An arginine on a β-strand of muconolactone delta-isomerase sits beside a helix studded with leucine and methionine, putting a positive charge next to a greasy patch. This is the site for a nanobody that a script edits, building each candidate from the current lead, the best design so far. All the structures and binding outcomes here come from computation, and none has been measured.

The target sequence: MIVLAKGFMTRPDEPDALEPHLDHEMRVMRELKAEGVVKSAYRRSAGPGFYFILEGPSIDSVRERIDTTLPFVIENLATLEYDAIYEI

The starting nanobody: QVQLVESGGGLVQVGGSLRLSCVVSGSLFPMSTVGWYRQAPGKRREMVADINGLLDTDYAGSVKGRFTISRDNAKKTSYLQMNNVKPEDTGVYYCRLLDQGEYWGQGTQVTVSS

Co-folded model of the target and the binder:
């Protein structure tokens, strides 16, 4: 199952709040990519926010994996909305 | 403010090797995409390689297999390893953050001599 995650920054006007967690965030993202959970990640060009293309058995499985491992989510620096998507 | 400083340029013989560095200050470097570009005299600036925060890379066809882009997030630095250099690799090399606007470094000159 392919899952689109839309990421929202909880403090979009305070980008410095991310700095202490950036290295850890990107290490976890690379680990999730190696596991096949993260397929790709994108930053918005026009402002704060990001998109992930994820893969897992279900939305709940993917959400649990992200919510328990990704530093920005754990620290409440970002929140995600998940939507199952299919190729047409 | 974002600042980028390229270094490591110089004179290198055909078939030789050279490593360029791009040090970035400010910005959210670990999640940024770093691009390397070059410009020969009288030519347009062209893409050489880029690397994103997930370490995915892309290369211009003319350098693929000879150049390697990398990054060290702790040092906020991108590297361009240039191997088996050719005369057409001569130019000024620039680094850029692709996803945080039009931020460029000052450039570093690479001259390939026969």
């Amino acid at each position: 199952m392919i899952v689109l995650a839309k990421g929202f920054m909880t403090r979009p006007d305070e980008p410095d709040a991310l700095e202490p967690h950036l290295d850890h965030e990107m290490r976890v993202m690379r680990e999730l990519k190696a596991e096949g959970v993260v397929k790709s990640a994108y930053r918005r060009s026009a402002g704060p926010g990001f998109y992930f293309i994820l893969e897992g058995p279900s939305i709940d499985s993917v959400r649990e994996r992200i919510d328990t491992t990704l530093p920005f989510v754990i620290e409440n620096l970002a929140t995600l909305e998940y939507d199952a998507i299919y190729e047409i | 403010q974002v600042q980028l400083v390229e270094s490591g340029g110089g004179l290198v013989q055909v078939g030789g090797s050279l490593r360029l560095s791009c040090v970035v200050s400010g910005s959210l470097f670990p999640m940024s995409t770093v691009g390397w570009y070059r410009q020969a005299p009288g030519k347009r600036r062209e893409m050489v390689a880029d690397i994103n925060g997930l370490l995915d890379t892309d290369y211009a066809g003319s350098v693929k297999g000879r150049f390697t882009i990398s990054r060290d997030n702790a040092k906020k630095t991108s590297y361009l390893q240039m191997n088996n250099v050719k005369p057409e690799d001569t130019g000024v090399y620039y680094c850029r953050l692709l996803d945080q606007g039009e931020y460029w470094g000052q450039g570093t000159q690479v001259t390939v001599s026969s």

Numbering runs sequentially along each chain, with no antibody scheme. In the nanobody's first binding loop, CDR1, Leu28, Pro30 and Met31 gather around the target's Leu22. In CDR2, Leu54, Leu55 and Asp56 lie farther along the same target helix. Asp99 and Gln100 of CDR3 meet the strand arginine, Arg43, while framework Lys76 pairs with the target's Glu19.

Candidate 1 changes methionine 31 to tyrosine in CDR1, and predicted binding is reduced. The methionine rests against the target's Leu22, Met26 and Arg43. A rigid ring may fit there less easily than a flexible chain, though the variant's position is too uncertain to tell.

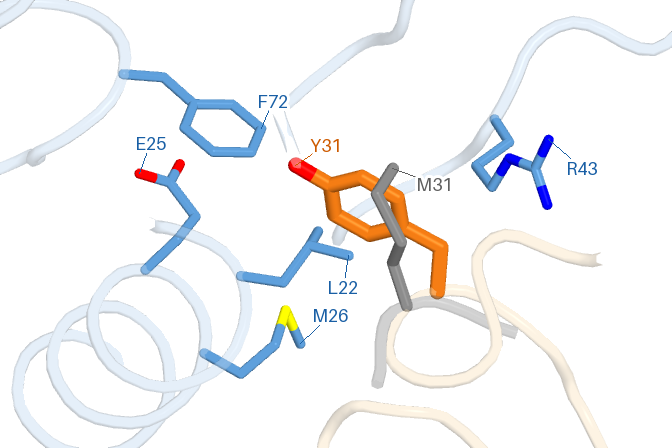
Methionine 31 (gray) to tyrosine (orange), with target residues including Leu22, Met26 and Arg43 in blue. Here and below, any dashes link polar atoms that lie close in one sampled model; a bond that most other predictions lack is treated as absent in the text.

Candidate 2, proline 30 to tyrosine, brings a large predicted loss. Proline touches the target's Leu22 and restricts the backbone of CDR1. No reliable binding arrangement emerges with tyrosine, which could crowd the helix or reshape the loop.

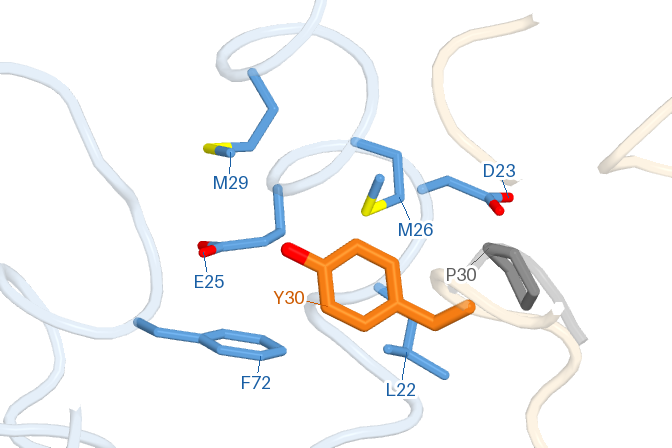
Proline 30 to tyrosine, overlaid on the current lead's pose near target Leu22, Asp23 and Met26.

In candidate 3, leucine 28 to isoleucine is expected to hurt badly. This CDR1 leucine nestles against the target's Leu18 and Leu22. Isoleucine is similarly hydrophobic but branches closer to the backbone, so shape may matter, although there are no dependable new contacts to confirm it.

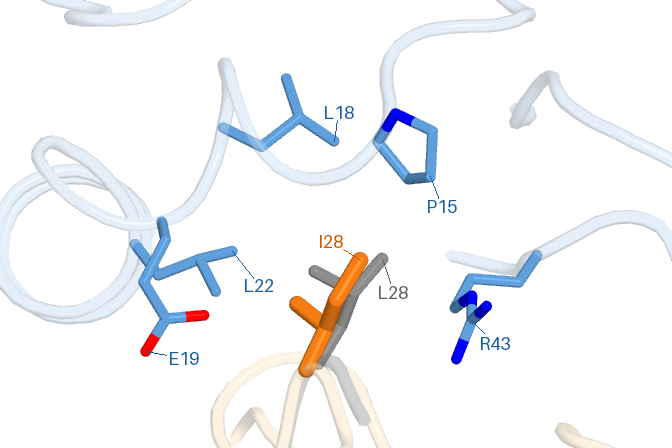
Leucine 28 to isoleucine, superimposed on the current lead beside target Leu18 and Leu22.

Candidate 4 edits CDR2, taking leucine 55 to threonine, for a predicted loss. Leucine lies along the target's Arg30, whose side chain offers a hydrocarbon stretch beneath its charged tip. The shorter, more polar threonine may cover it less well, but cannot be placed with confidence.

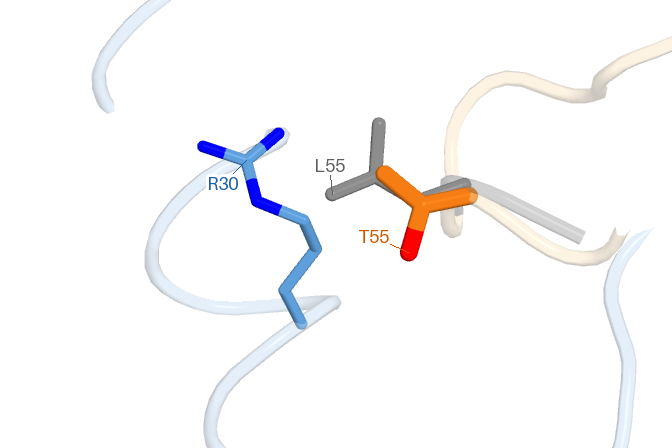
Leucine 55 to threonine beside target Arg30.

With leucine 54 to aspartate, candidate 5 has sharply reduced predicted binding. The CDR2 leucine contacts the target's Met29 and Lys33. Aspartate could in principle pair with that lysine, yet no clear complex emerges. Burying a charge beside methionine is plausibly too costly.

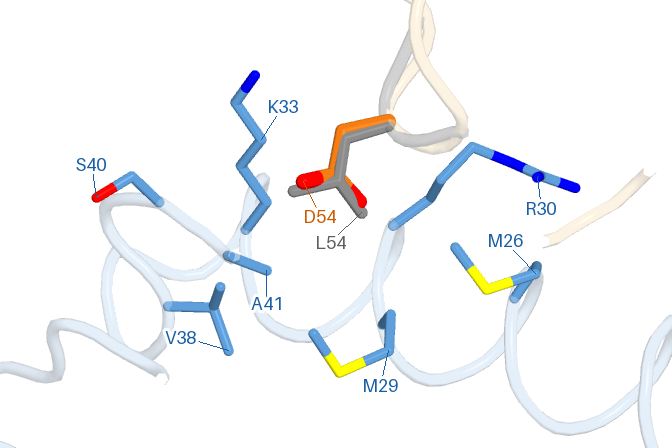
Leucine 54 to aspartate, overlaid on the current lead among target Met29, Lys33 and Val38.

Candidate 6 turns aspartate 56 to glycine, and the predicted loss is large. The edit removes CDR2's salt bridge, a pairing of opposite charges, with the target's Lys33, and leaves the nanobody's placement unresolved. Both the missing charge and a looser backbone could contribute.

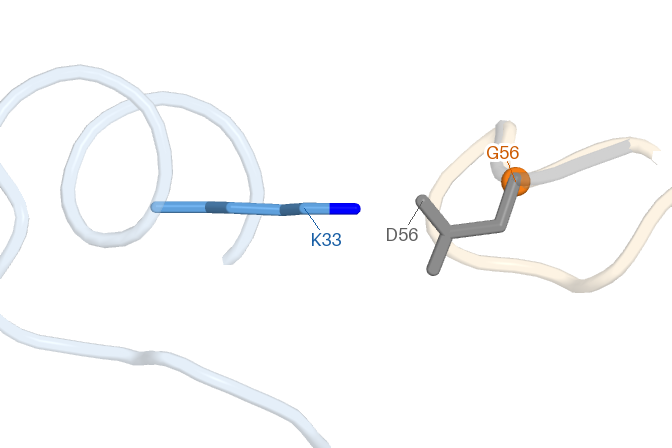
Aspartate 56 to glycine, set on the current lead's pose beside target Lys33.

Candidate 7 combines serine 27 to threonine, aspartate 56 to asparagine and aspartate 99 to leucine. Predicted binding falls steeply. Ser27 in CDR1 only grazes the target's Glu19, whereas the aspartates form salt bridges with its Lys33 and Arg43. Neutralizing them is the likelier cause, but the edits are inseparable here and the new geometry is uncertain.

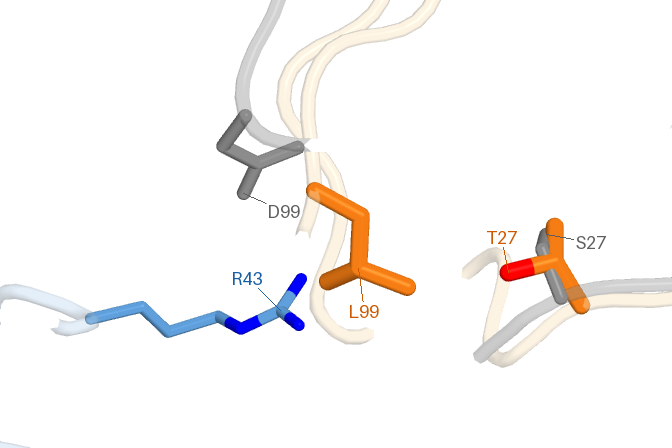
Aspartate 99 to leucine and serine 27 to threonine, overlaid on the current lead with target Arg43.

Aspartate 56 to leucine, candidate 8, is expected to hurt considerably. Leucine avoids glycine's extra flexibility but cannot pair with the target's Lys33 either. Although its own contacts are unresolved, this points toward the missing charge as the shared problem.

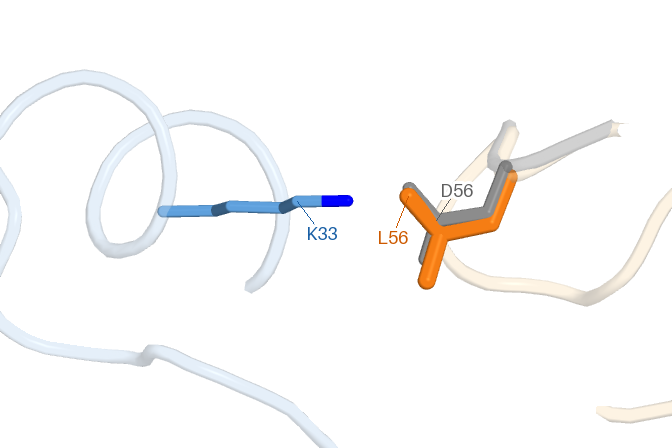
Aspartate 56 to leucine, superimposed on the current lead next to target Lys33.

Candidate 9 takes aspartate 56 to tyrosine and also shows a large predicted loss. A ring and hydroxyl replace the charged partner of the target's Lys33, and no convincing fit results. Small, greasy and aromatic replacements all appear unable to stand in for the acid.

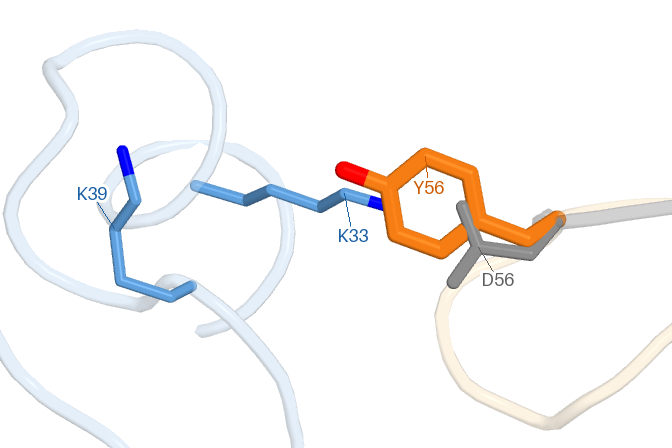
Aspartate 56 to tyrosine, laid over the current lead near target Lys33 and Lys39.

For candidate 10, proline 30 to asparagine, predicted binding is greatly reduced. What replaces proline's contact with the target's Leu22 is unclear. Asparagine is much smaller than tyrosine, so bulk alone seems unlikely to explain both losses; polarity or loop shape may also count.

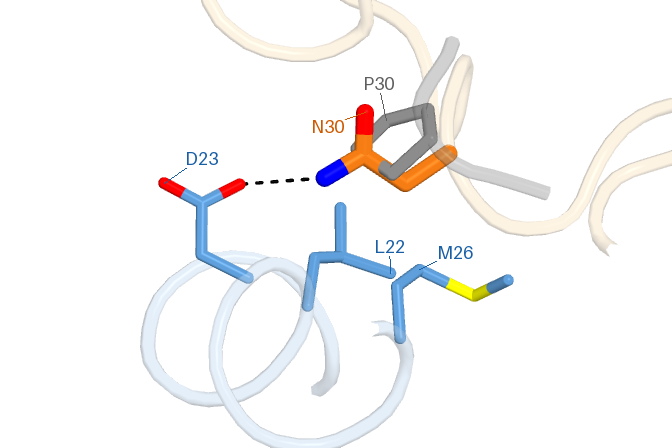
Proline 30 to asparagine with target Leu22, Asp23 and Met26.

Candidate 11 changes aspartate 99 to glutamate in CDR3, and predicted binding is improved. The salt bridge to the target's Arg43 persists with a side chain one carbon longer. Elsewhere, the nanobody's Met31 gains a backbone hydrogen bond to Arg43, and its Gln100 gains a hydrogen bond to the backbone of target Gly47. The extra reach may let the loops settle better while keeping the charges paired. This becomes the current lead, carrying Glu99 forward.

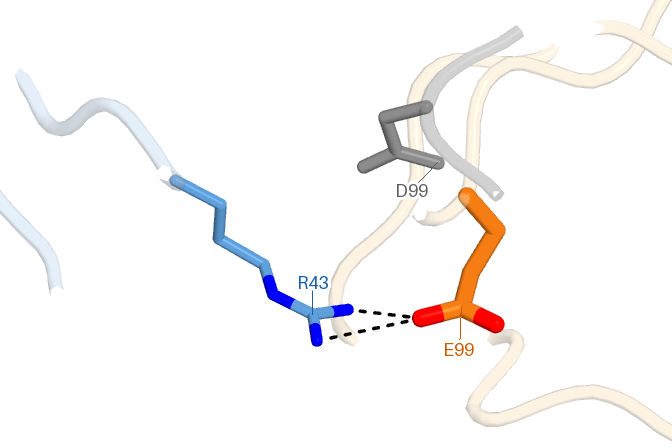
Aspartate 99 to glutamate beside target Arg43.

Candidate 12 makes the edits leucine 28 to lysine, leucine 55 to glutamate and aspartate 56 to proline, with a large predicted loss. In the current lead, Leu28 leans on the target's Glu19 and Leu22, Leu55 on its Arg30, and Asp56 pairs with its Lys33. The new charges look complementary to Glu19 and Arg30, but no trustworthy arrangement appears. Lost packing and the lost salt bridge may outweigh any attraction.

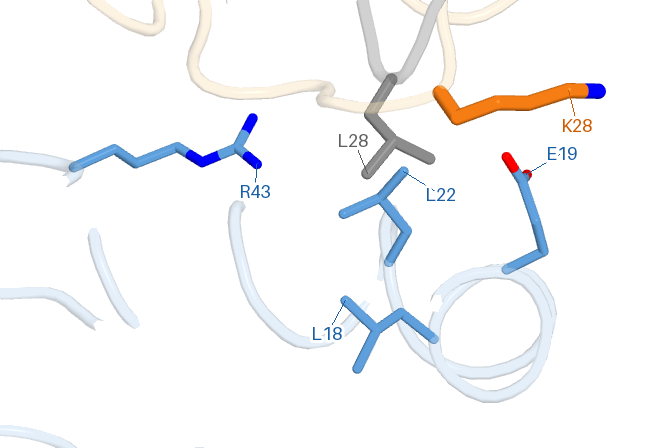
Leucine 28 to lysine, overlaid on the current lead near target Leu18, Glu19 and Leu22.

Together, proline 30 to valine, glycine 53 to isoleucine and leucine 54 to lysine are expected to hurt candidate 13 severely. Pro30 meets the target's Leu22, Gly53 in CDR2 skims its Met26 and Arg30, and Leu54 contacts its Met29, Lys33 and Ser40. Isoleucine might crowd the helix and lysine might repel Lys33, but the complex is too ill-defined to assign blame.

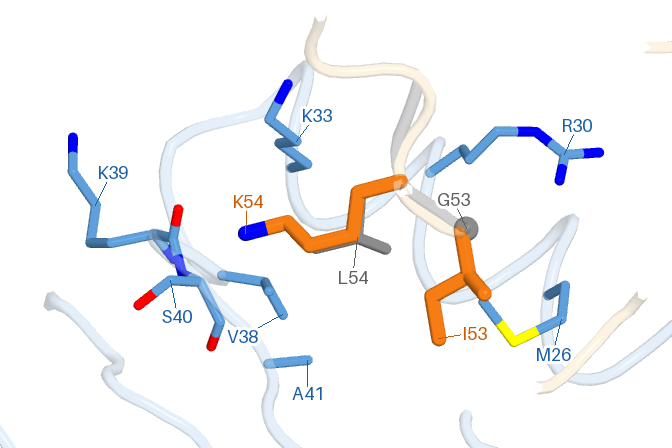
Leucine 54 to lysine and glycine 53 to isoleucine, set on the current lead's pose by target Met26, Arg30 and Lys33.

Candidate 14 carries leucine 28 to glutamine, leucine 54 to asparagine and leucine 55 to aspartate. Predicted binding drops far below the current lead's. These leucines cover target residues along the helix from Glu19 to Lys33. Their polar replacements find no settled position, consistent with a need for hydrophobic coverage.

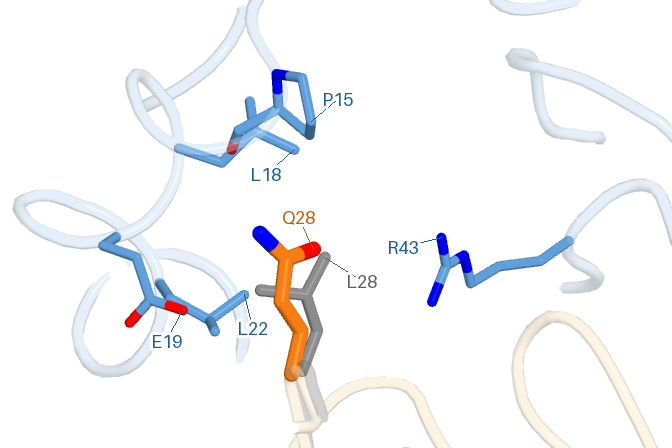
Leucine 28 to glutamine, superimposed on the current lead by target Leu18, Glu19 and Leu22.

In candidate 15, methionine 31 to leucine, glycine 53 to arginine and glutamate 99 to alanine give a heavy predicted loss. The edits alter the side chain touching the target's Leu22, Met26 and Phe72, add a positive charge near its Arg30, and remove the salt bridge to its Arg43. Any could matter, and the new contacts cannot be read reliably.

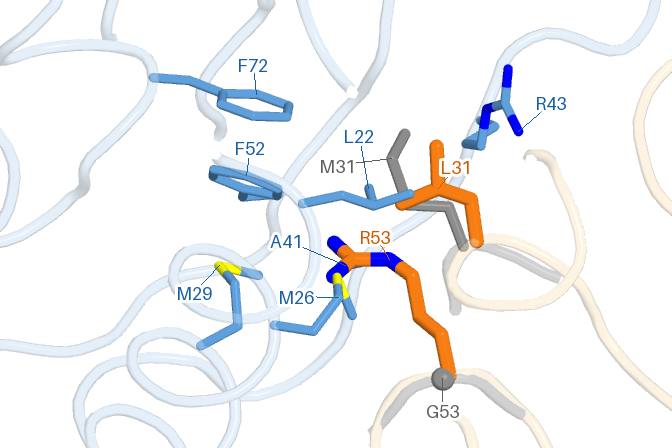
Methionine 31 to leucine and glycine 53 to arginine, overlaid on the current lead with target Met26, Arg43 and Phe72.

Candidate 16 repeats methionine 31 to tyrosine, now alongside Glu99, and predicted binding is reduced. Tyrosine still touches the target's Leu22, Met26 and Arg43, but lacks methionine's contact with Phe72 and its backbone hydrogen bond to Arg43. In this setting, the ring apparently sits less snugly.

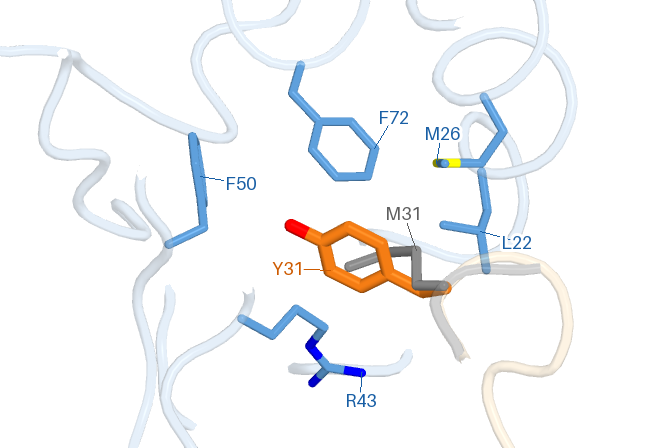
Methionine 31 to tyrosine among target Leu22, Met26, Arg43 and Phe72.

Candidate 17 combines proline 30 to glycine, methionine 31 to tyrosine and leucine 55 to tryptophan, for a predicted gain. Tyr31 now hydrogen-bonds to the target's Glu25, lies against Glu25, Met26, Met29, Phe52 and Phe72, and keeps the backbone bond to Arg43. Gly30 gives up proline's contact with target Leu22 and only brushes Met26, while Trp55 spans the target's Met26 and Arg30. The nanobody's Leu28 also picks up target Leu18, and its Leu54 reaches Val38 and Ala41.

Glycine may free the loop to seat the tyrosine, while tryptophan offers the helix a broader face, but no single edit can take the credit. All three carry forward in what is now the current lead.

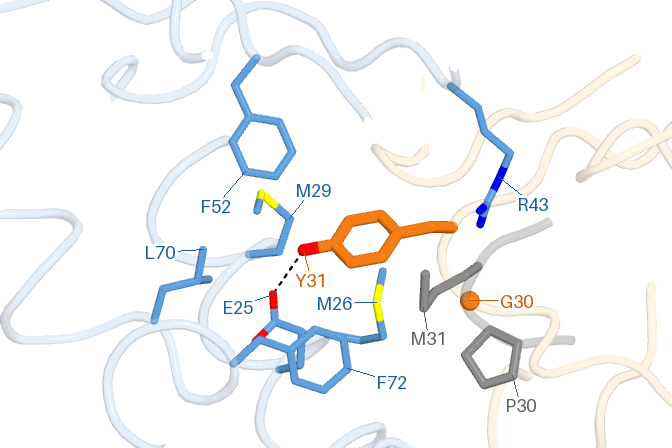
Methionine 31 to tyrosine and proline 30 to glycine among target Glu25, Met29, Phe52 and Phe72.

Tyrosine 31 to leucine, candidate 18, is expected to hurt. Leucine touches the target's Leu22 and Arg43 but loses tyrosine's hydrogen bonds and its contacts with the methionines and phenylalanines. The nanobody's Leu28, Leu54 and Trp55 also let go of target Leu18, Val38 and Met26, respectively. New hydrogen bonds, from the nanobody's Gly53 backbone to target Arg30 and from its Gln100 to the backbone of target Arg44, apparently do not compensate. In this version of the loop, tyrosine itself seems to matter.

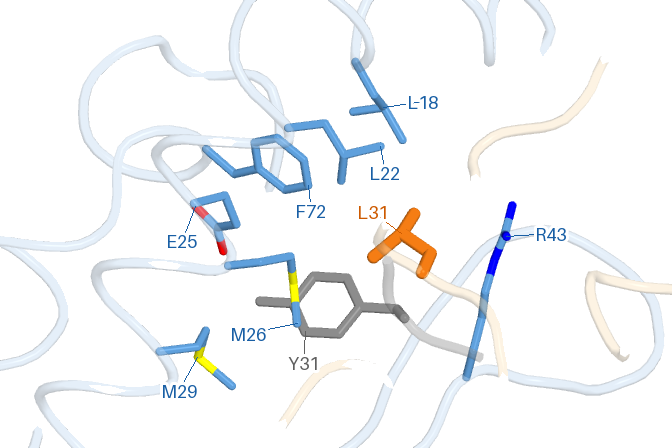
Tyrosine 31 to leucine with target Leu22, Glu25, Arg43 and Phe72.

Candidate 19 changes tyrosine 31 to phenylalanine, leucine 54 to tyrosine and aspartate 56 to proline, and predicted binding is much reduced. This removes the hydroxyl that bonds to the target's Glu25, enlarges the side chain beside its Met29, Val38 and Ala41, and eliminates the salt bridge to its Lys33. Without a credible bound arrangement, each edit's share is unknown.

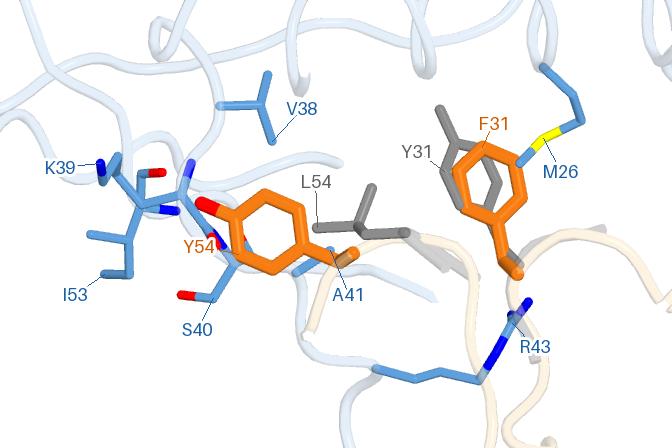
Tyrosine 31 to phenylalanine and leucine 54 to tyrosine, laid over the current lead near target Met26, Val38 and Ala41.

The best design overall is candidate 17, with proline 30 to glycine, methionine 31 to tyrosine, leucine 55 to tryptophan and the inherited aspartate 99 to glutamate. Its predicted binding is greatly improved over the start, and its interface is modelled with moderate confidence.

Its sequence: QVQLVESGGGLVQVGGSLRLSCVVSGSLFGYSTVGWYRQAPGKRREMVADINGLWDTDYAGSVKGRFTISRDNAKKTSYLQMNNVKPEDTGVYYCRLLEQGEYWGQGTQVTVSS

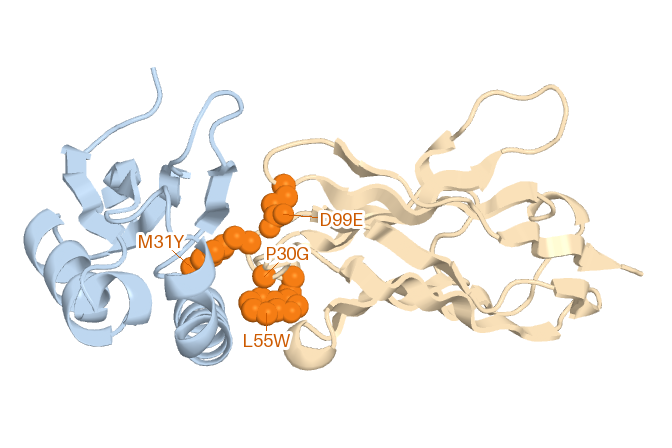
The final complex, with the target pale blue, the nanobody pale orange and side chains that differ from the start as orange spheres.

Against this target, the predictions favor hydrophobic coverage of the helix, flanked by paired charges. Leucine suits nanobody position 28, against the target's Leu18 and Leu22, and position 54, between its helix and neighboring strand. Position 55 seems to want a large nonpolar face over target Arg30. At position 31, tyrosine can reach the target's methionines and phenylalanines while bonding to Glu25, but it is favored only in the company of Gly30 and Trp55. With Pro30 and Leu55, methionine fares better.

For the charges, the predictions favor keeping Asp56 opposite the target's Lys33. Glutamate is preferred to aspartate at 99, although its salt bridge is not among the final model's main contacts, where Tyr31 and Gln100 engage target Arg43. Framework Lys76 still pairs with target Glu19, but no edit tests its value.

The predictions argue against neutralizing position 56, making the contact leucines polar or charged, or putting tyrosine or asparagine at 30. Even isoleucine at 28 is disfavored, which suggests that this surface needs hydrophobic side chains of a particular shape.